# Mutating a helical minibinder against MntR

Target, the bacterial transcriptional regulator MntR: MNEAGNTPSNRKPTTRRRTKDARRSAAVEQQARRHGRIREDHSAETAEDYVELIAQLIAEHGEARTVDLAARLGVSHVTVTRTIARLQRDGFVNSEPYRSIFLTDRGRELAERAKERHRLVVAFLRRLGVSQAAAETDAEGIEHHISEETIAAFRRFVERGA

Starting binder, 77 residues: SVDELIERILEVGEKLYEKKKKNKDDPNLKEMEELYMKMQSLILAYVDEEEAGDKDVLKKIKKEMKKYYKEFKKLMQ

The site on MntR combined a helical face, including H77, V78, T81, R82 and A85, with loops carrying E63, R65 and P97 to S100. In the starting model, binder helix 1 ran from target V78 and R82 across to R65 and Y98, while helix 2 lay against target P97, Y98 and the stretch from R82 to R89. All structures and binding effects described here were computed, not measured.

Each round mutated the best binder so far, called the current lead, and was judged against it.

## 1. E50→H

Relative to the starting binder, E50→H made the predicted interaction with the target weaker. E50, in helix 2, had formed a salt bridge with target R82. Histidine is mostly neutral and would be a poor substitute for that carboxylate, although the variant could not be placed reliably enough to see what it did. The starting binder remained the lead.

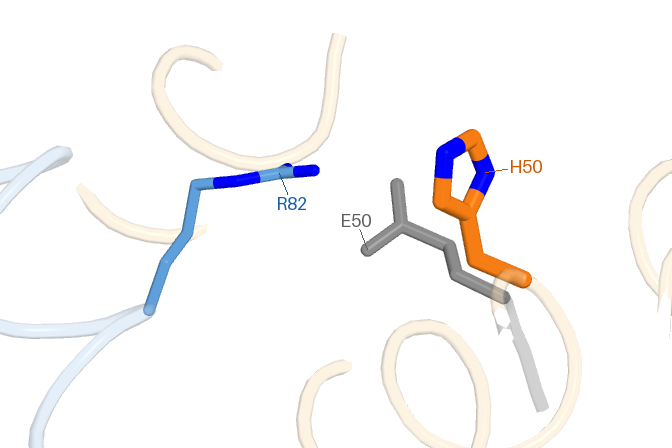
E50→H beside target R82, with the variant laid onto the earlier pose and, as in all close-ups, the old side chain gray, the new one orange and target residues blue. Each close-up shows one of several predicted models, with close polar atoms joined by dashes; a bond that most other predictions lack is treated as absent in the text.

## 2. Y36→F

Y36→F made predicted binding stronger. In helix 2, the tyrosine had rested against target P97 and Y98. Phenylalanine, the same ring without the hydroxyl, kept only P97, while binder E14 picked up a contact with target V67. An aromatic ring is a natural partner for proline, but these contacts did not clearly explain the gain. The variant became the current lead.

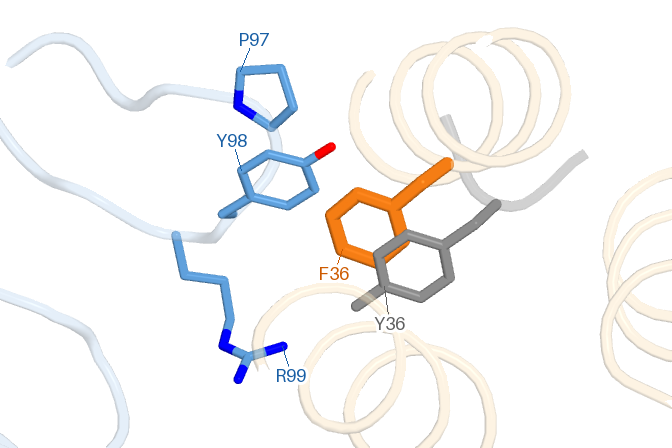
Y36→F with target P97, Y98 and R99.

## 3. K20→E

Modelled binding improved greatly after K20→E. The lysine in helix 1 had only grazed target Y98, whereas glutamate formed a salt bridge with target R99. Binder E33 gained a bridge to the same arginine. Reversing the charge probably turned an unfavorable neighbor of R99 into a partner. E20 was carried forward.

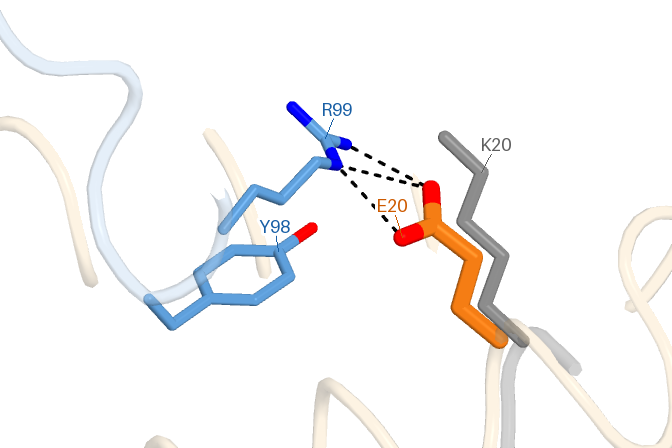
K20→E with target Y98 and R99.

## 4. V47→I

Against the current lead, V47→I weakened the predicted interaction. Valine in helix 2 had touched target R82, A85 and R86. Isoleucine, one carbon larger, reached T81 but lost R86. Its shape may have suited this helical surface less well, though the exchange of contacts did not settle the cause. V47 stayed.

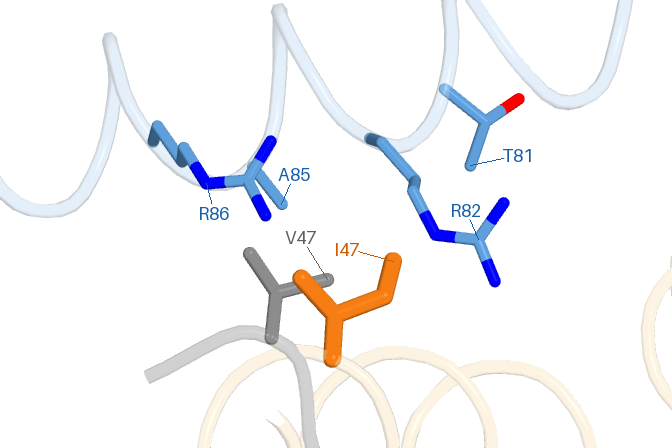
V47→I with target T81, R82, A85 and R86.

## 5. K55→Q

K55→Q made no appreciable difference to computed binding. Neither side chain at this helix 3 position held a lasting contact with MntR, so the lost positive charge presumably lay too far from the interface to matter. The lead was unchanged.

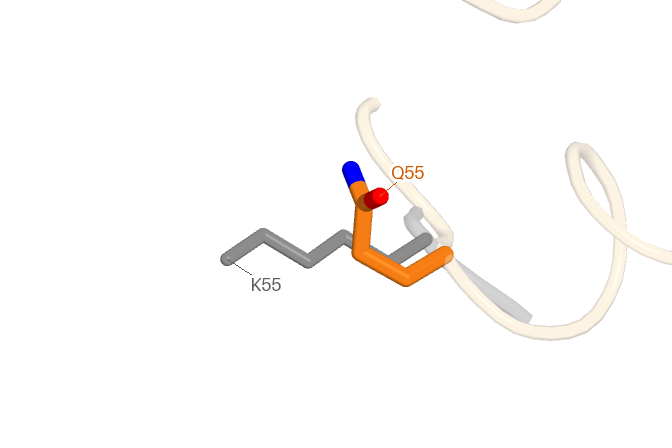
K55→Q, with no target residue close enough to be drawn.

## 6. L16→F

Predicted binding deteriorated after L16→F. Both residues leaned on target Y98 from helix 1, but with phenylalanine the salt bridge between binder E33 and target R99 disappeared. The larger, more rigid ring may have disturbed the fit around this loop. L16 was retained.

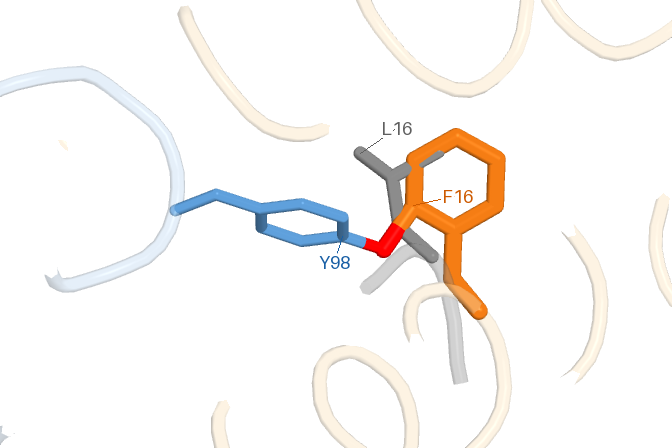
L16→F beside target Y98.

## 7. E7→D

Compared with the current lead, E7→D made the modelled interaction much weaker. Aspartate kept the charge and, like glutamate, lay against target V78, so the contacts did not explain so large a drop. One possibility was that it was a methylene too short to fit well here; aspartate is also less favorable within a helix such as helix 1. The lead kept E7.

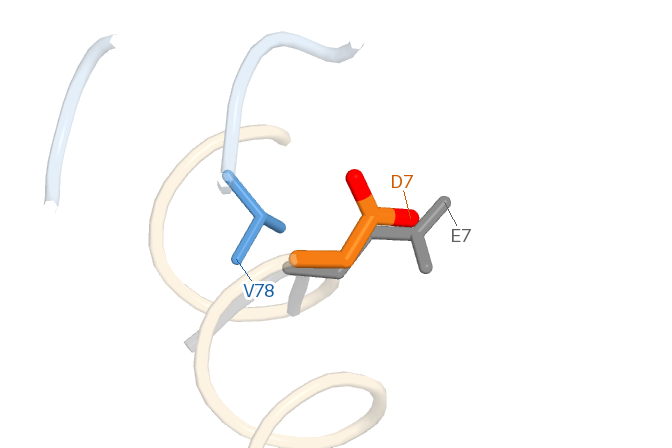
E7→D beside target V78.

## 8. D3→N + E20→D + E33→M + E50→A

D3→N + E20→D + E33→M + E50→A made predicted binding far weaker. In the lead, binder D3 and E50 had paired with target R82, and E20 and E33 with target R99. The set neutralized D3, E33 and E50 and shortened E20, plausibly undermining the pairing at both arginines. With no dependable model of the complex, the blame could not be divided. None of the mutations was kept.

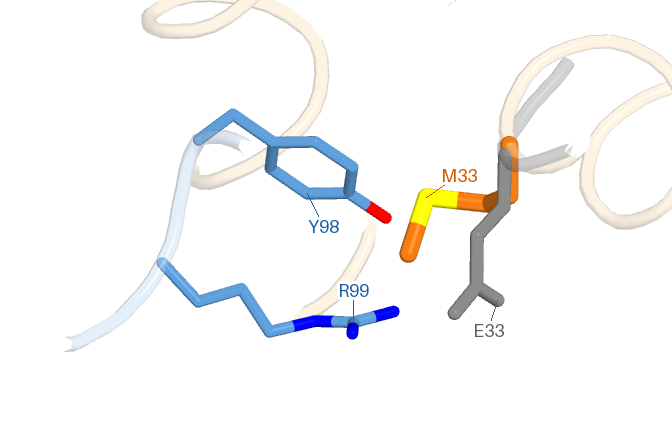
E33→M with target Y98 and R99, the variant laid onto the earlier pose.

## 9. I6→M + E33→H + Q40→Y + V47→W

Computed binding improved after I6→M + E33→H + Q40→Y + V47→W. In helix 1, M6 preserved the contact with target V78. In helix 2, H33 gave up the salt bridge to target R99 and instead hydrogen-bonded to and rested on Y98. Y40 touched target P97 as glutamine had, and W47 covered target T81 and R82 where valine had met R82, A85 and R86.

The binder also shifted on the target. Its E7 gained a hydrogen bond to the V78 backbone and its Y17 reached R99, while D3 let go of V78 and R82, and L44 left A85. The larger rings may have favored this new seating, but no single mutation could be credited. All four entered the lead.

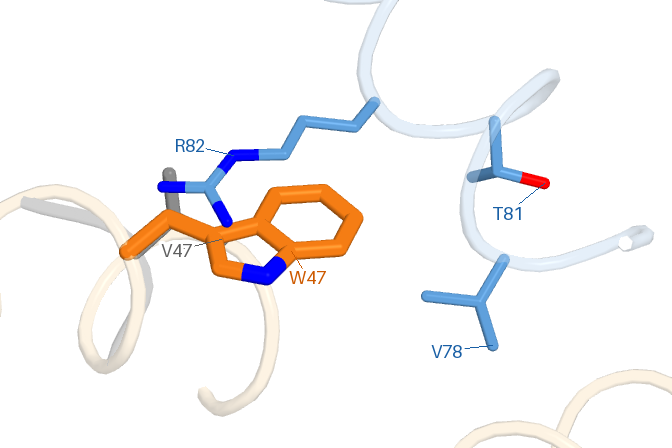
V47→W with target V78, T81 and R82, the old binder laid onto the new pose.

## 10. E7→Q + Y17→E + E20→M + E50→D

Relative to the current lead, E7→Q + Y17→E + E20→M + E50→D weakened the predicted interaction. Q7 still touched target V78 but lacked glutamate's hydrogen bonds to the H77 and V78 backbone. Y17 had hydrogen-bonded to target E63 and lain across R65, Y98 and R99; E17 kept Y98 and formed a salt bridge with R65. M20 lost the bridge to R99 and only brushed Y98, whereas D50 still paired with R82.

Elsewhere, binder E14 traded target R65 and V67 for a hydrogen bond to H77, and L16 lost Y98. New contacts from binder W47 to A85 and D48 to R89 apparently did not compensate. A looser hold on target Y98 and R99 was a plausible cause, though not an isolated one. The set was dropped.

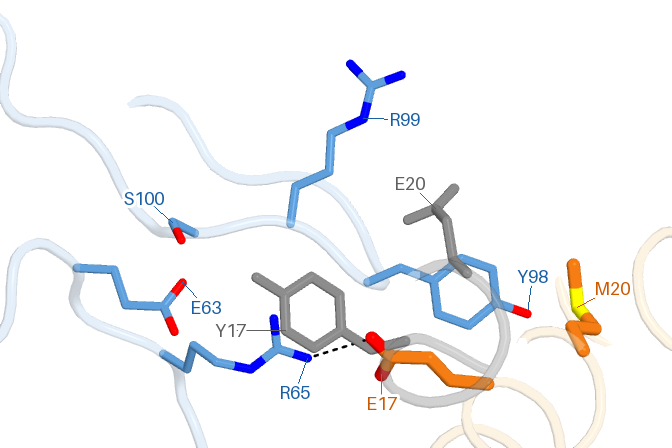
Y17→E + E20→M with target E63, R65, Y98, R99 and S100.

## 11. E20→K + H33→D + F36→Y + W47→I

E20→K + H33→D + F36→Y + W47→I made modelled binding much weaker, and the variant had no trustworthy placement on MntR. The mutations replaced the acid facing target R99 with a base, removed the histidine bonded to Y98, restored a hydroxyl near P97 and shrank the side chain over T81 and R82. Round 3 made the charge reversal a likely contributor, but its share was unknown. The lead stood.

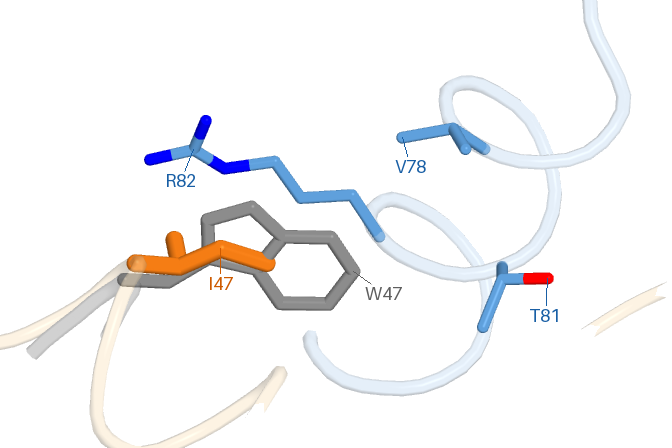
W47→I with target V78, T81 and R82, the variant laid onto the earlier pose.

## 12. W47→I

Predicted binding deteriorated after W47→I alone. Tryptophan had spanned target T81 and R82, while isoleucine reached only R82. Binder L10 also lost T81 and E14 lost H77, although E7 gained a hydrogen bond to target S76 and a contact with H77. The broad indole probably covered this patch better and helped seat helix 1. Isoleucine had now trailed both a smaller and a larger residue, suggesting that shape mattered beyond size. W47 was kept.

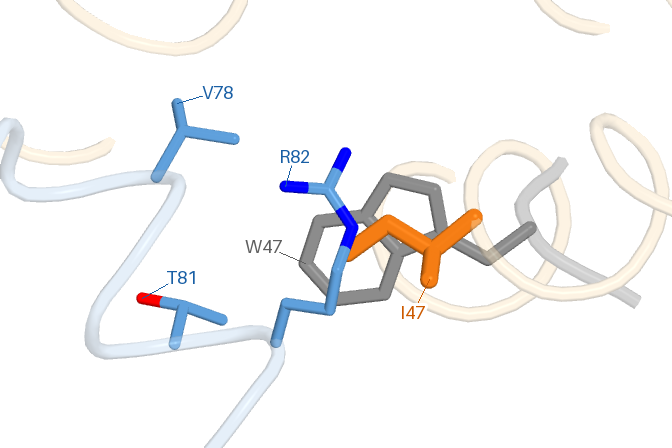
W47→I with target V78, T81 and R82.

## 13. Y40→D

Against the current lead, Y40→D left the computed interaction neither stronger nor weaker. The small acid touched target P97 just as the aromatic ring had, which suggested that the ring contributed little at this helix 2 position. Y40 remained in the lead.

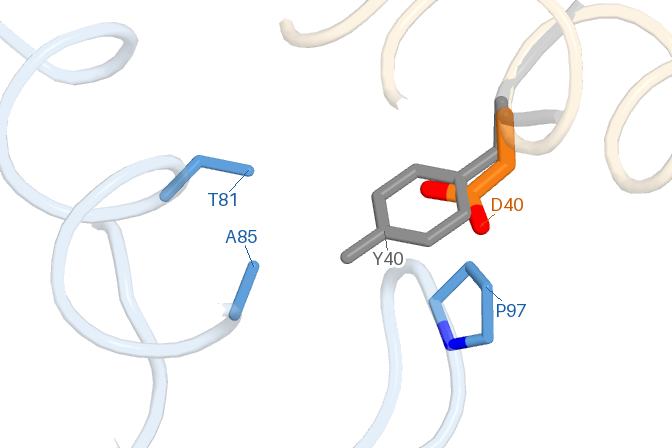
Y40→D with target T81, A85 and P97.

## 14. F36→Y

F36→Y made predicted binding no different to speak of. Both rings sat against target P97 and Y98. The advantage of phenylalanine in round 2 therefore did not recur, perhaps because the neighboring residues and the pose had since changed. The lead retained F36.

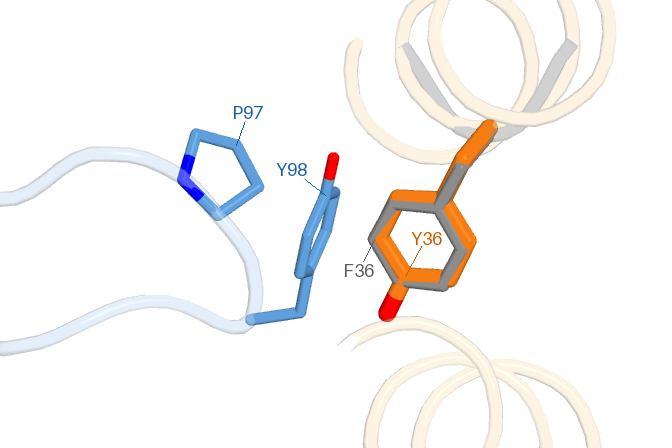
F36→Y with target P97 and Y98.

## 15. E14→D + W47→I + D56→A + E64→A

Modelled binding deteriorated after E14→D + W47→I + D56→A + E64→A. In helix 1, D14 kept the salt bridge with target R65 and the contact with V67, but not the contact with H77. I47 again touched only target R82, binder L10 lost T81, and binder E7 gained contacts with S76 and H77. Binder positions 56 and 64, in helix 3, had no persistent target contact before or after. The pattern resembled round 12, so W47→I could have accounted for the decline by itself. The set was discarded.

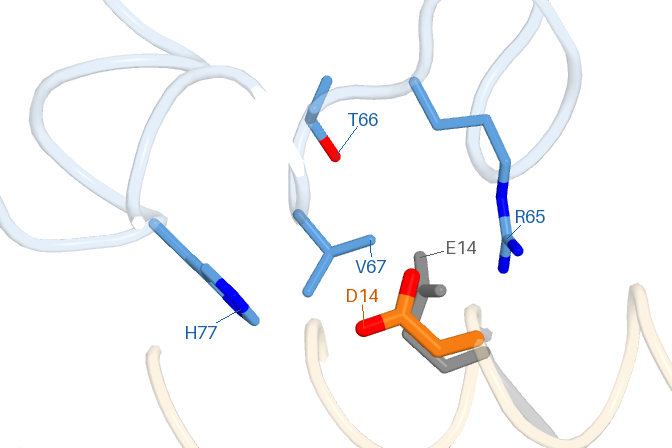
E14→D with target R65, T66, V67 and H77.

## 16. Y40→K

Relative to the current lead, Y40→K left the predicted interaction about as strong. Lysine also lay against target P97. With a ring, an acid and a base all faring alike, binder position 40 appeared to demand little in size or charge. The lead did not change.

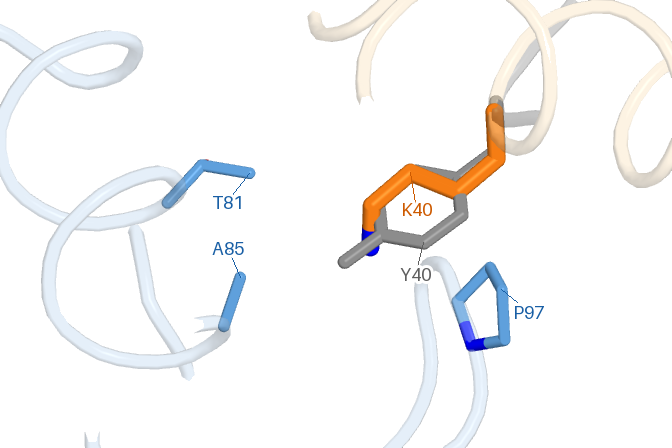
Y40→K with target T81, A85 and P97.

## 17. L16→A + K21→L + F36→L + Y40→L

L16→A + K21→L + F36→L + Y40→L made computed binding far weaker, with no reliable pose to inspect. Binder L16, F36 and Y40 had together covered target P97 and Y98, while K21 had made no regular contact. Given the tolerance of position 40, trimming L16 and removing the ring at 36 were the likelier causes, though neither was tested alone. The mutations were not adopted.

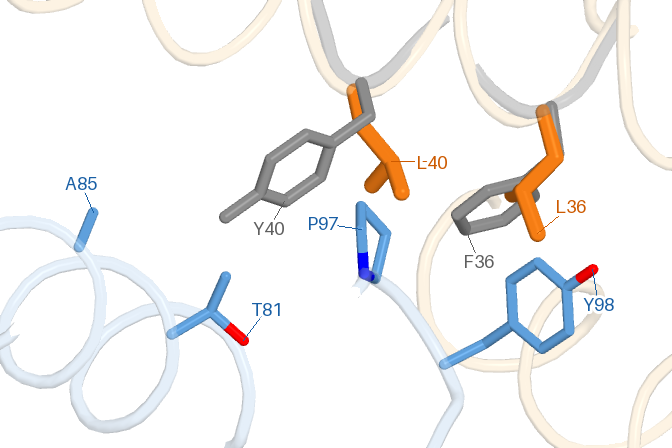
Y40→L + F36→L with target T81, A85, P97 and Y98, the variant laid onto the earlier pose.

## 18. E7→Q

Predicted binding remained comparable after E7→Q. Glutamine stayed against target V78 but lost the hydrogen bonds to the H77 and V78 backbone, so those bonds and the charge seemed dispensable. Together with round 7, on an earlier lead, this suggested that length mattered more than charge here. It also made E7→Q an unlikely sole cause of the loss in round 10. E7 stayed.

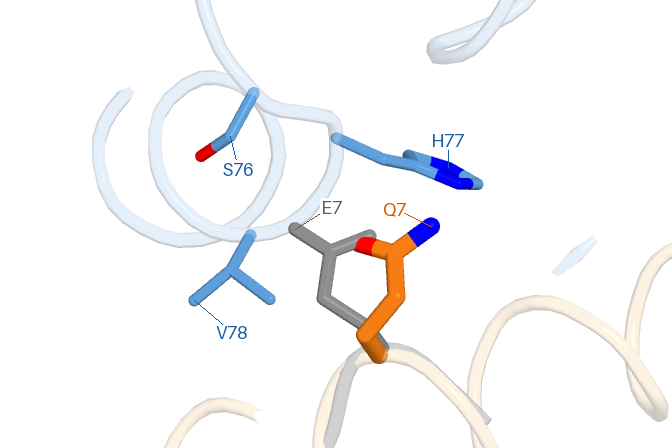
E7→Q with target S76, H77 and V78.

## Final design

The best binder was the one from round 9: SVDELMERILEVGEKLYEKEKKNKDDPNLKEMHELFMKMYSLILAYWDEEEAGDKDVLKKIKKEMKKYYKEFKKLMQ

It carried I6→M + K20→E + E33→H + Y36→F + Q40→Y + V47→W. Its predicted binding was far stronger than that of the starting binder, and its interface was modelled with confidence.

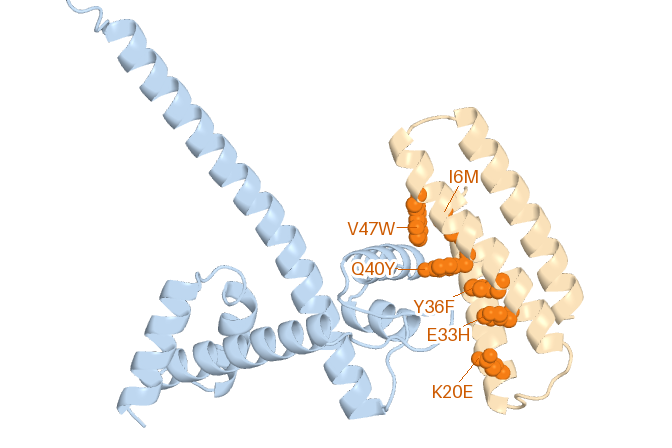
The whole final complex, with the target pale blue, the binder pale orange and side chains that differ from the start as orange spheres.

## What MntR wanted from a binder

The predictions favored acids opposite the target's arginines. Glutamate at binder position 20, facing R99, gave the largest gain from a single mutation. E50 paired with R82 and E14 with R65, although position 14 was never varied alone.

Around target P97 and Y98, the favored design presented L16, Y17, H33, M37 and an aromatic ring at 36, where phenylalanine and tyrosine ended up comparable. On the helical face, it placed M6, L10 and a residue of glutamate's length at 7 against target V78, with tryptophan at 47 across T81 and R82. Binder positions 40 and 55 tolerated the changes tried singly.

The predictions argued against lysine at binder position 20, aspartate at 7, phenylalanine at 16, isoleucine at 47 and histidine at 50. They also disfavored removing several acids together, or cutting back several of the side chains around target P97 and Y98 at once.